# Design review: a minibinder against a DUF1934 domain-containing protein

The target was a DUF1934 domain-containing protein from Candidatus Avoscillospira.

Target sequence: MKRPVFISLKGTQAYGREEPESIELLTQGTMTGRNGKYAISYEETELTGNAGVTTTFLILNPSRVVLTREGAVRSRMVFAEGIKDESFYDLGFGSLLIGICAQKIEVELGENGGRLHIDYTVEIEQSMSSRNSYEITITPLEEGIPCEEPTEK

Starting binder sequence: SEEEKELTEKLYRIILKGIYKGSPPKAGEELKKLLEKYNKKNPDKSDSEFFKYLKKLLKKRFK

Modelled complex:
Amino acid sequence: MKRPVFISLKGTQAYGREEPESIELLTQGTMTGRNGKYAISYEETELTGNAGVTTTFLILNPSRVVLTREGAVRSRMVFAEGIKDESFYDLGFGSLLIGICAQKIEVELGENGGRLHIDYTVEIEQSMSSRNSYEITITPLEEGIPCEEPTEK
Amino acid sequence: SEEEKELTEKLYRIILKGIYKGSPPKAGEELKKLLEKYNKKNPDKSDSEFFKYLKKLLKKRFK
Repeated sequence: MKRPVFISLKGTQAYGREEPESIELLTQGTMTGRNGKYAISYEETELTGNAGVTTTFLILNPSRVVLTREGAVRSRMVFAEGIKDESFYDLGFGSLLIGICAQKIEVELGENGGRLHIDYTVEIEQSMSSRNSYEITITPLEEGIPCEEPTEK
Repeated sequence: SEEEKELTEKLYRIILKGIYKGSPPKAGEELKKLLEKYNKKNPDKSDSEFFKYLKKLLKKRFK
């Protein structure tokens, strides 16, 4: 069930205004899962500032995705469509209350890869602070895979 | 004030970038750099008092 994939990720963040910031990432990783539950994982690089970090998008169902980072940093974001997920964000010298409000989650994944889209907002101390998105396209790494299977099929 | 407005924008960007990239320790490091600058201007304030000031600024809309 674990398969190599090509991952195209575009993330955007707009802070209250017309100050868009985007990250575009083209990388290789893995996809595992079936029946609407998937895990998409890849290694971060210096391009994102997270070298030594493994990032995983865990799709639990069409309205619930968990984003984790493990390695040099550890973090977790819960996207639950229509539900605010609140947690404390530890800065070392104090903690901030952070709310993640997923406005829309679209999961269009199958055996040939597909697409994951998340629109969400971030609240800092219960004040809406940014509008964010993730757009992820998954393509199988099937180049060089034999086109012919044995006739015994 | 204009100085507080500029500081508030920096704080928001640091925190939001940390959340967006999933790097809480890096966001904390950058905020500590601002804390160090703040302490030089306000040497009698503790980290707790600065944190209260930080939260006050985050709740204000300077624009």

Every structure and binding outcome described here was computationally predicted rather than measured.

## 1. F51N

In the starting design, the first baseline, F51 on binder helix 3 lay against target F93, G94, S95 and L96. The mutation to asparagine came out level in the prediction and was not kept. N51 still met target F93 and G94 and hydrogen-bonded to the S95 backbone, while binder L54 and K55 picked up target L96. These contacts may have made up for the missing ring.

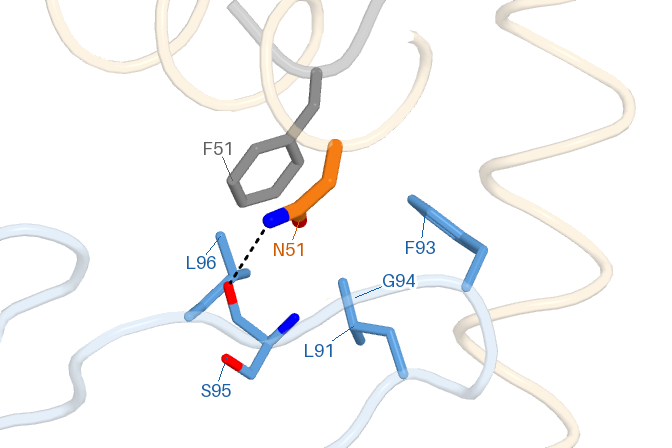
F51N beside target F93, G94, S95 and L96, with the old side chain gray, the new one orange and target residues blue. Throughout, dashed lines are the polar contacts of just the one model drawn; the text follows the consensus of the predictions, so the two can differ.

## 2. I15F

Binder I15, on helix 1, rested against target L96 and I124. With phenylalanine there, the design came out far behind the baseline in the prediction. It could not be placed reliably on the target, perhaps because a rigid ring did not fit between these aliphatic side chains.

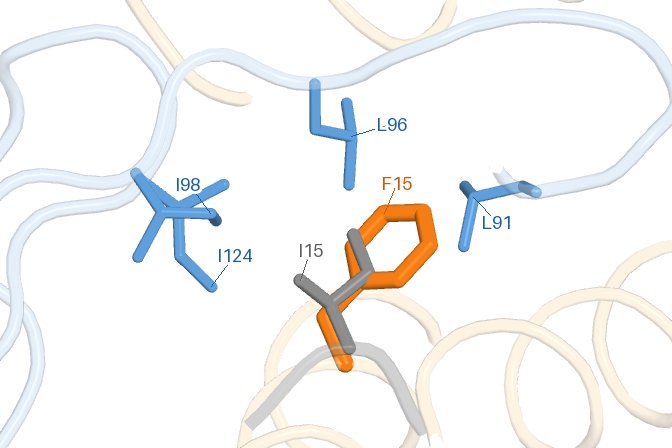
I15F with target L91, L96, I98 and I124.

## 3. K59N

This step shortened K59, a helix 3 residue that leaned on target E125. The prediction put the variant even with the baseline, which stayed unchanged. N59 hardly reached E125, suggesting that the lysine's contact had contributed little despite the complementary charges.

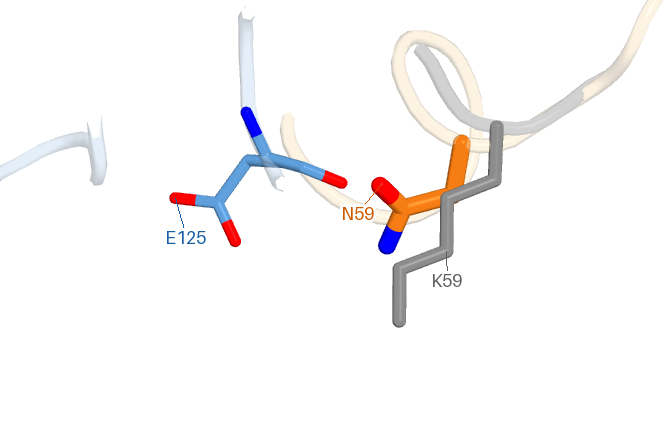
K59N near target E125.

## 4. G22A+A27E

G22, in the loop after binder helix 1, made a backbone hydrogen bond to target S75, while A27 on helix 2 had no consistent partner. The pair came out behind in the prediction, with no dependable binding geometry. Alanine may have restricted a turn that needed glycine's flexibility, but the added glutamate could also have been responsible.

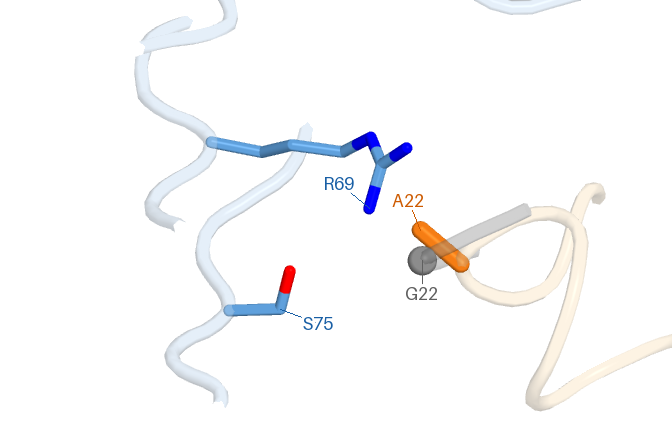
G22A with target R69 and S75.

## 5. F50D

F50, on binder helix 3, had no lasting contact with the target. Aspartate in its place finished level in the prediction and was not adopted. Binder D50 and L35 both came against target F93, while the bond from binder G22 to target S75 disappeared. The ring at position 50 therefore seemed dispensable.

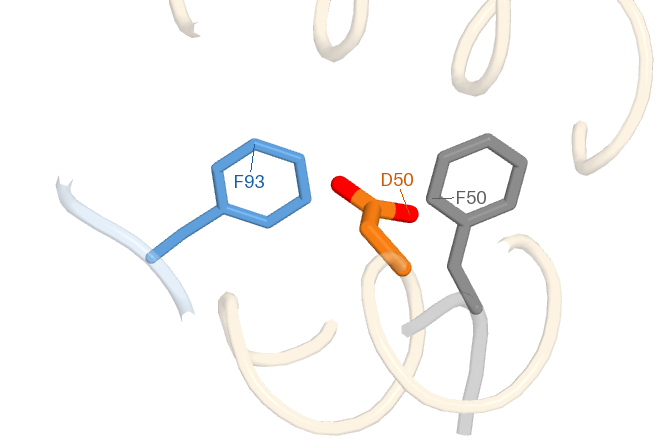
F50D beside target F93, with the old binder laid onto the new pose.

## 6. I15Y

Tyrosine replaced binder I15, the helix 1 contact for target L96 and I124. In the prediction this mutation fell far behind the baseline, and no credible complex emerged. As with phenylalanine, ring bulk was a likely cause, possibly compounded by a hydroxyl in nonpolar surroundings.

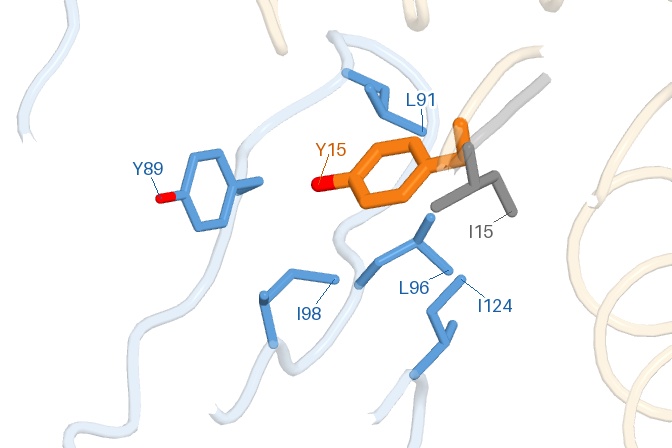
I15Y among target Y89, L91, L96, I98 and I124.

## 7. A27S

This mutation added a hydroxyl to A27 on helix 2, which had no regular target contact. The predicted result was a tie, so alanine stayed. S27 only grazed target L91, but the binder shifted: its Y12 traded target S129 for L96 and M128, and its I15 traded target L96 for Y89. The gains and losses apparently balanced.

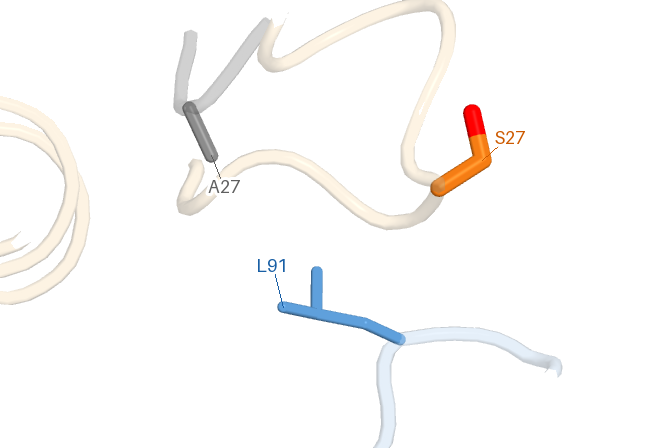
A27S near target L91, with the old binder superimposed on the new pose.

## 8. I15L+L54F

Binder I15 touched target L96 and I124, whereas L54 on helix 3 only brushed target F93. Together the mutations came out behind in the prediction. L15 kept both partners and added target L91, and F54 reached target L96, but binder G18 and I19 lost their backbone hydrogen bonds to target Y89. Repacking around L96 may have displaced helix 1, although neither mutation could be blamed individually.

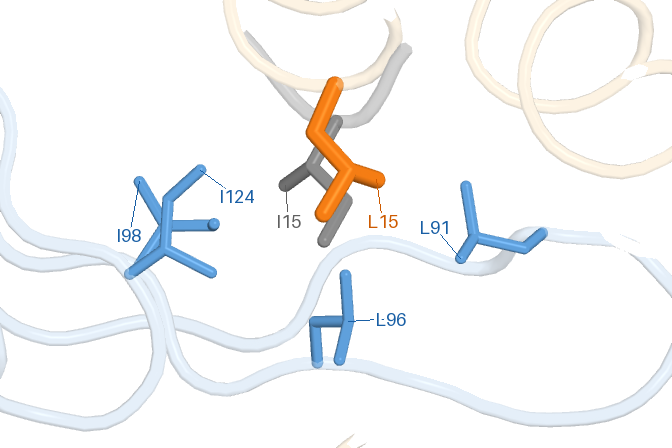
I15L with target L91, L96, I98 and I124.

## 9. I15W

Tryptophan took the place of binder I15 next to target L96 and I124. The prediction left this design far behind the baseline, without a well-defined placement. All three aromatic replacements had fared alike, which pointed to a site with room for a compact aliphatic group but not a ring.

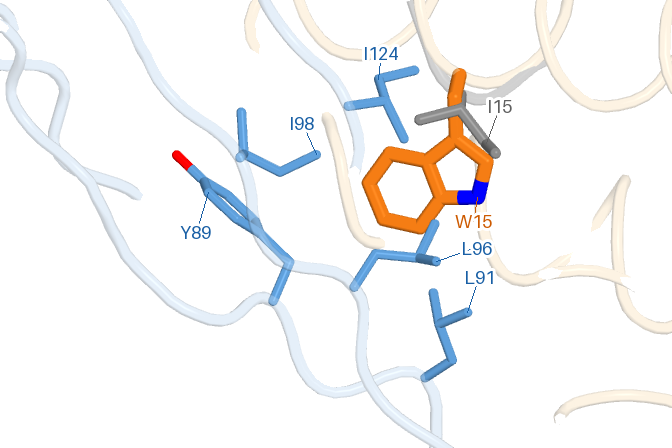
I15W among target Y89, L91, L96, I98 and I124.

## 10. P24L+F51I

P24, at the start of binder helix 2, touched target S75 and Y89, and F51 covered the target stretch from F93 to L96. This pair came out ahead in the prediction and became the baseline.

L24 lay against target Y89 and L91, and I51 kept target F93 and G94. Binder D47 gained target F93, and binder L54 and K55 gained L96, although backbone hydrogen bonds to target Y89 and S75 were lost. Leucine plausibly suited the hydrophobic Y89 and L91 surface. Similar helix 3 gains had accompanied the tie in step 1, hinting at a role for L24, but neither mutation was tested alone.

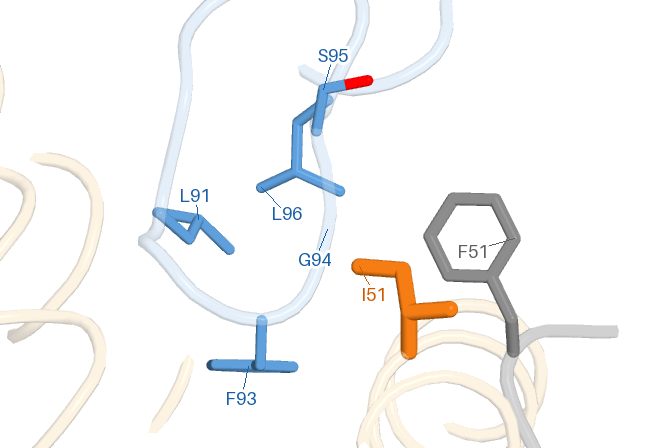
F51I beside target F93, G94, S95 and L96.

## 11. Y12H

In the new baseline, Y12 on binder helix 1 contacted target Y15, I124 and S129. Histidine drew level in the prediction and was not retained. H12 stayed against Y15 and hydrogen-bonded to S129, which may have offset the lost packing on I124.

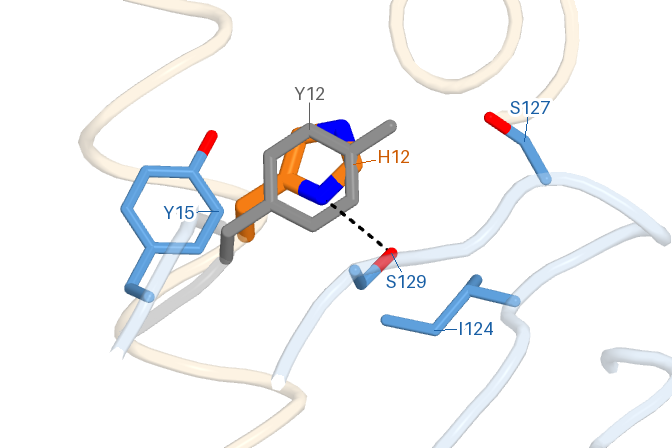
Y12H with target Y15, I124, S127 and S129.

## 12. Y12F+L31N

This step altered both Y12, next to target Y15, I124 and S129, and L31 on helix 2, which sat against target L91 and F93. The variant landed far behind in the prediction and had no trustworthy bound arrangement. Placing a polar amide on a hydrophobic patch seemed the likelier cause, though removal of the tyrosine hydroxyl was not tested separately.

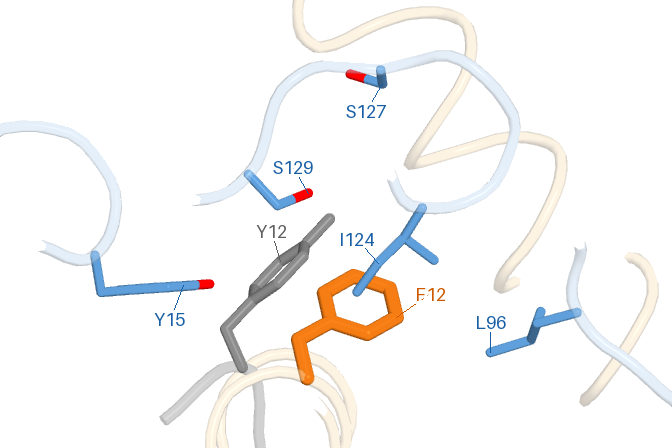
Y12F with target Y15, L96, I124 and S129.

## 13. Y20F

Y20, near the end of binder helix 1, lay against target G11, I23 and Y134. Its hydroxyl bonded to the G11 backbone, and it made backbone hydrogen bonds with target R69 and Y134. Phenylalanine came out ahead in the prediction and joined P24L+F51I in the baseline.

F20 kept its packing on I23 and Y134 and the bond to R69, and binder L35 gained target F93. Burying a hydroxyl means stripping away its water, and the bond to G11 may not have repaid that cost.

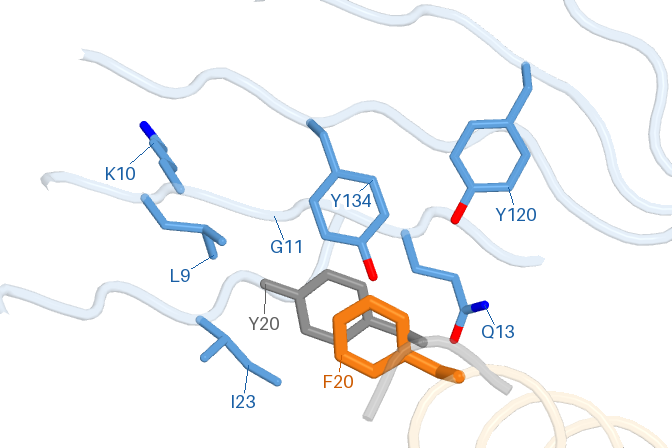
Y20F among target G11, Q13, I23, Y120 and Y134.

## 14. G28Q+K32D

On binder helix 2, G28 skimmed target L91 and F93, and K32 lay along F93. The prediction placed the double mutation far behind the baseline. Q28 met target L91 and hydrogen-bonded to its backbone, but D32 made only glancing contact. Binder L24 also lost target L91, and binder F20 lost target R69 and Y134. Glutamine may have wedged the surfaces apart, or aspartate may have lacked the long hydrocarbon stem needed to cover F93.

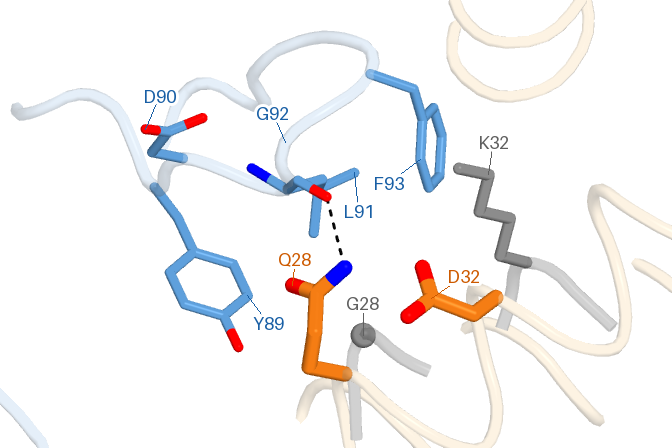
G28Q+K32D beside target L91, G92 and F93, with the old binder overlaid on the new pose.

## 15. P25L

P25, early in binder helix 2, scarcely reached target D90 and L91. Leucine came out neither ahead nor behind in the prediction, so proline remained. L25 made fuller contact with both, but binder L35 lost target F93, possibly cancelling the benefit.

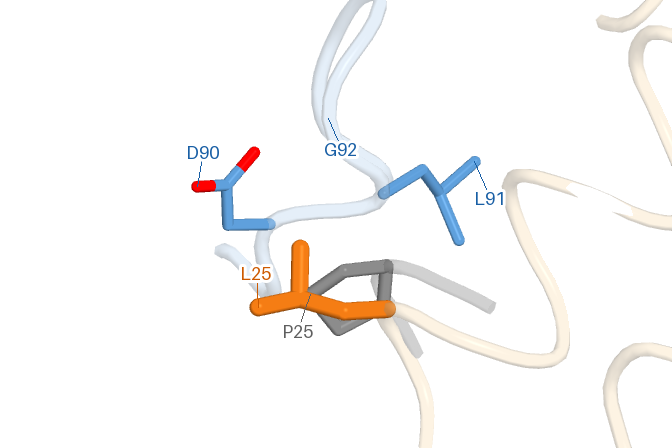
P25L with target D90, L91 and G92.

## 16. L24Y+L31R

Two helix 2 leucines changed: L24, which touched target Y89 and L91, and L31, which touched target L91 and F93. The design ended far behind in the prediction, and its position on the target was unresolved. As in step 12, a polar replacement for L31 may have spoiled hydrophobic packing, but crowding by Y24 could not be excluded.

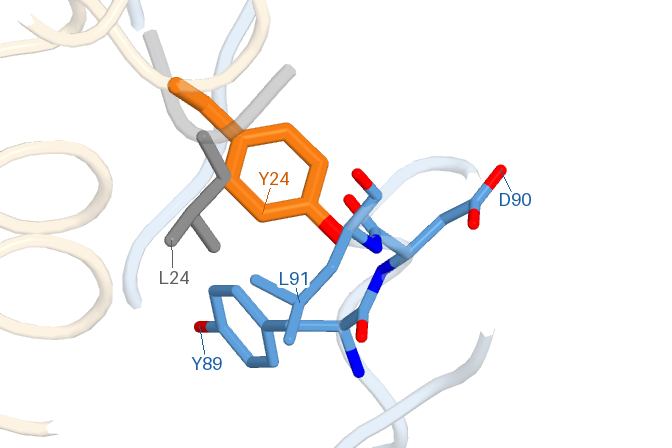
L24Y near target Y89, D90 and L91, with the variant laid onto the earlier design's pose.

## 17. F20Y+D47N

Binder F20 sat against target I23 and Y134 with a backbone bond to R69, while D47 on helix 3 touched target F93. These mutations came out behind the baseline in the prediction. Y20 hydrogen-bonded to the backbones of target G11 and T12 and packed more widely, while N47 nearly lost target F93 and binder L24 lost target L91. The result agreed with the hydroxyl penalty inferred in step 13, although D47N may have contributed.

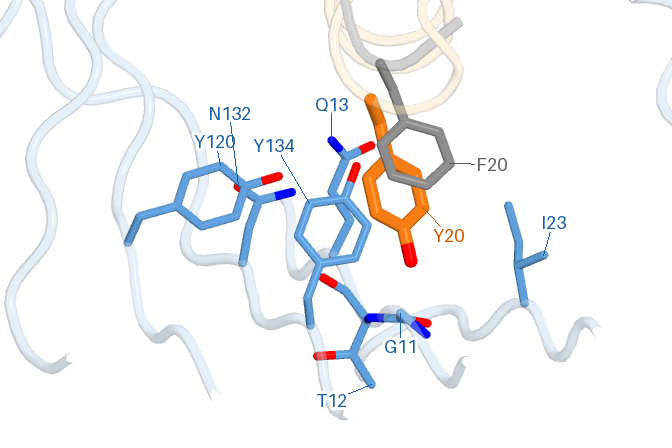
F20Y among target G11, T12, Q13, I23 and Y134.

## 18. Y12M

In the current baseline, Y12 on binder helix 1 rested on target I124 and S129. Methionine came out ahead in the prediction and was kept. M12 touched target Y15 and I124, binder E9 hydrogen-bonded to Y15, and binder F62 reached target I124 and S127. The backbone bond from binder F20 to target R69 was lost. A slim, flexible side chain probably preserved hydrophobic contact while letting its neighbors approach.

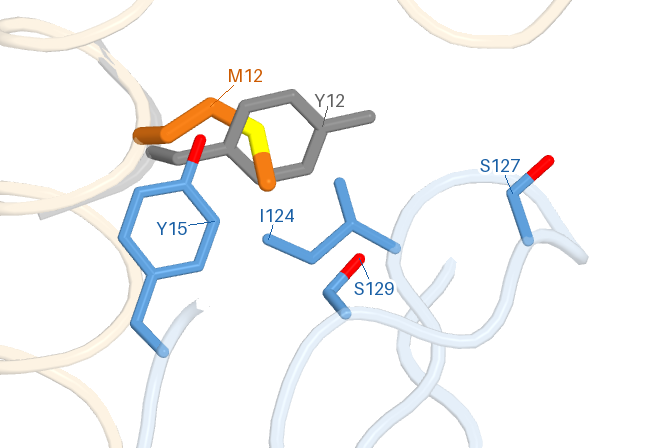
Y12M with target Y15, I124, S127 and S129.

## The final design and what the predictions favor

The best design carried Y12M+Y20F+P24L+F51I. It came out far ahead of the start in the prediction, with a confidently modelled interface.

Final binder sequence: SEEEKELTEKLMRIILKGIFKGSLPKAGEELKKLLEKYNKKNPDKSDSEFIKYLKKLLKKRFK

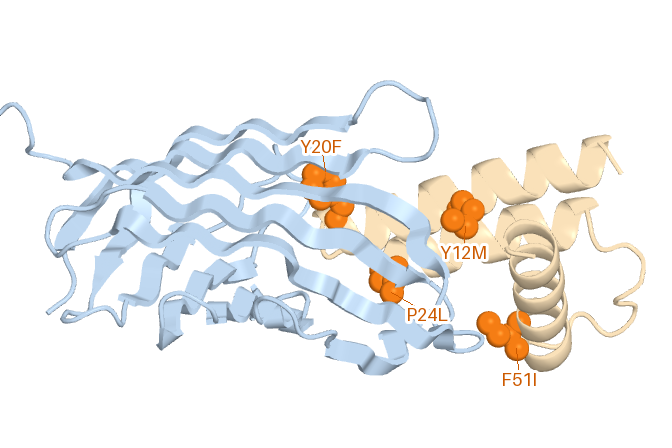
The final complex, with the target pale blue, the binder pale orange and side chains that differ from the start as orange spheres.

On binder helix 1, the predictions favored closely fitting nonpolar side chains: flexible methionine at 12 against target Y15 and I124, compact isoleucine at 15 against target L96 and I124, and phenylalanine over tyrosine at 20, beside target I23. Binder L16 and I19 also packed on the target's strands but were never varied.

Around target Y89, L91 and F93, the favored design had leucines at binder positions 24 and 31, glycine at 28 and a long side chain at 32, with glycine at 22 in the preceding loop. The evidence for each came from paired mutations. Helix 3 helped cover target F93 and L96 and was more tolerant, accepting polar residues at 50, 51 and 59 with little change in predicted binding.

The predictions most clearly disfavored aromatic rings at binder position 15, followed, less certainly, by polar or charged residues at 31 and by added bulk at 28 combined with a short acid at 32. Extra hydrogen bonds did not reliably improve predicted binding, which appeared to depend more on hydrophobic side chains of suitable size and shape.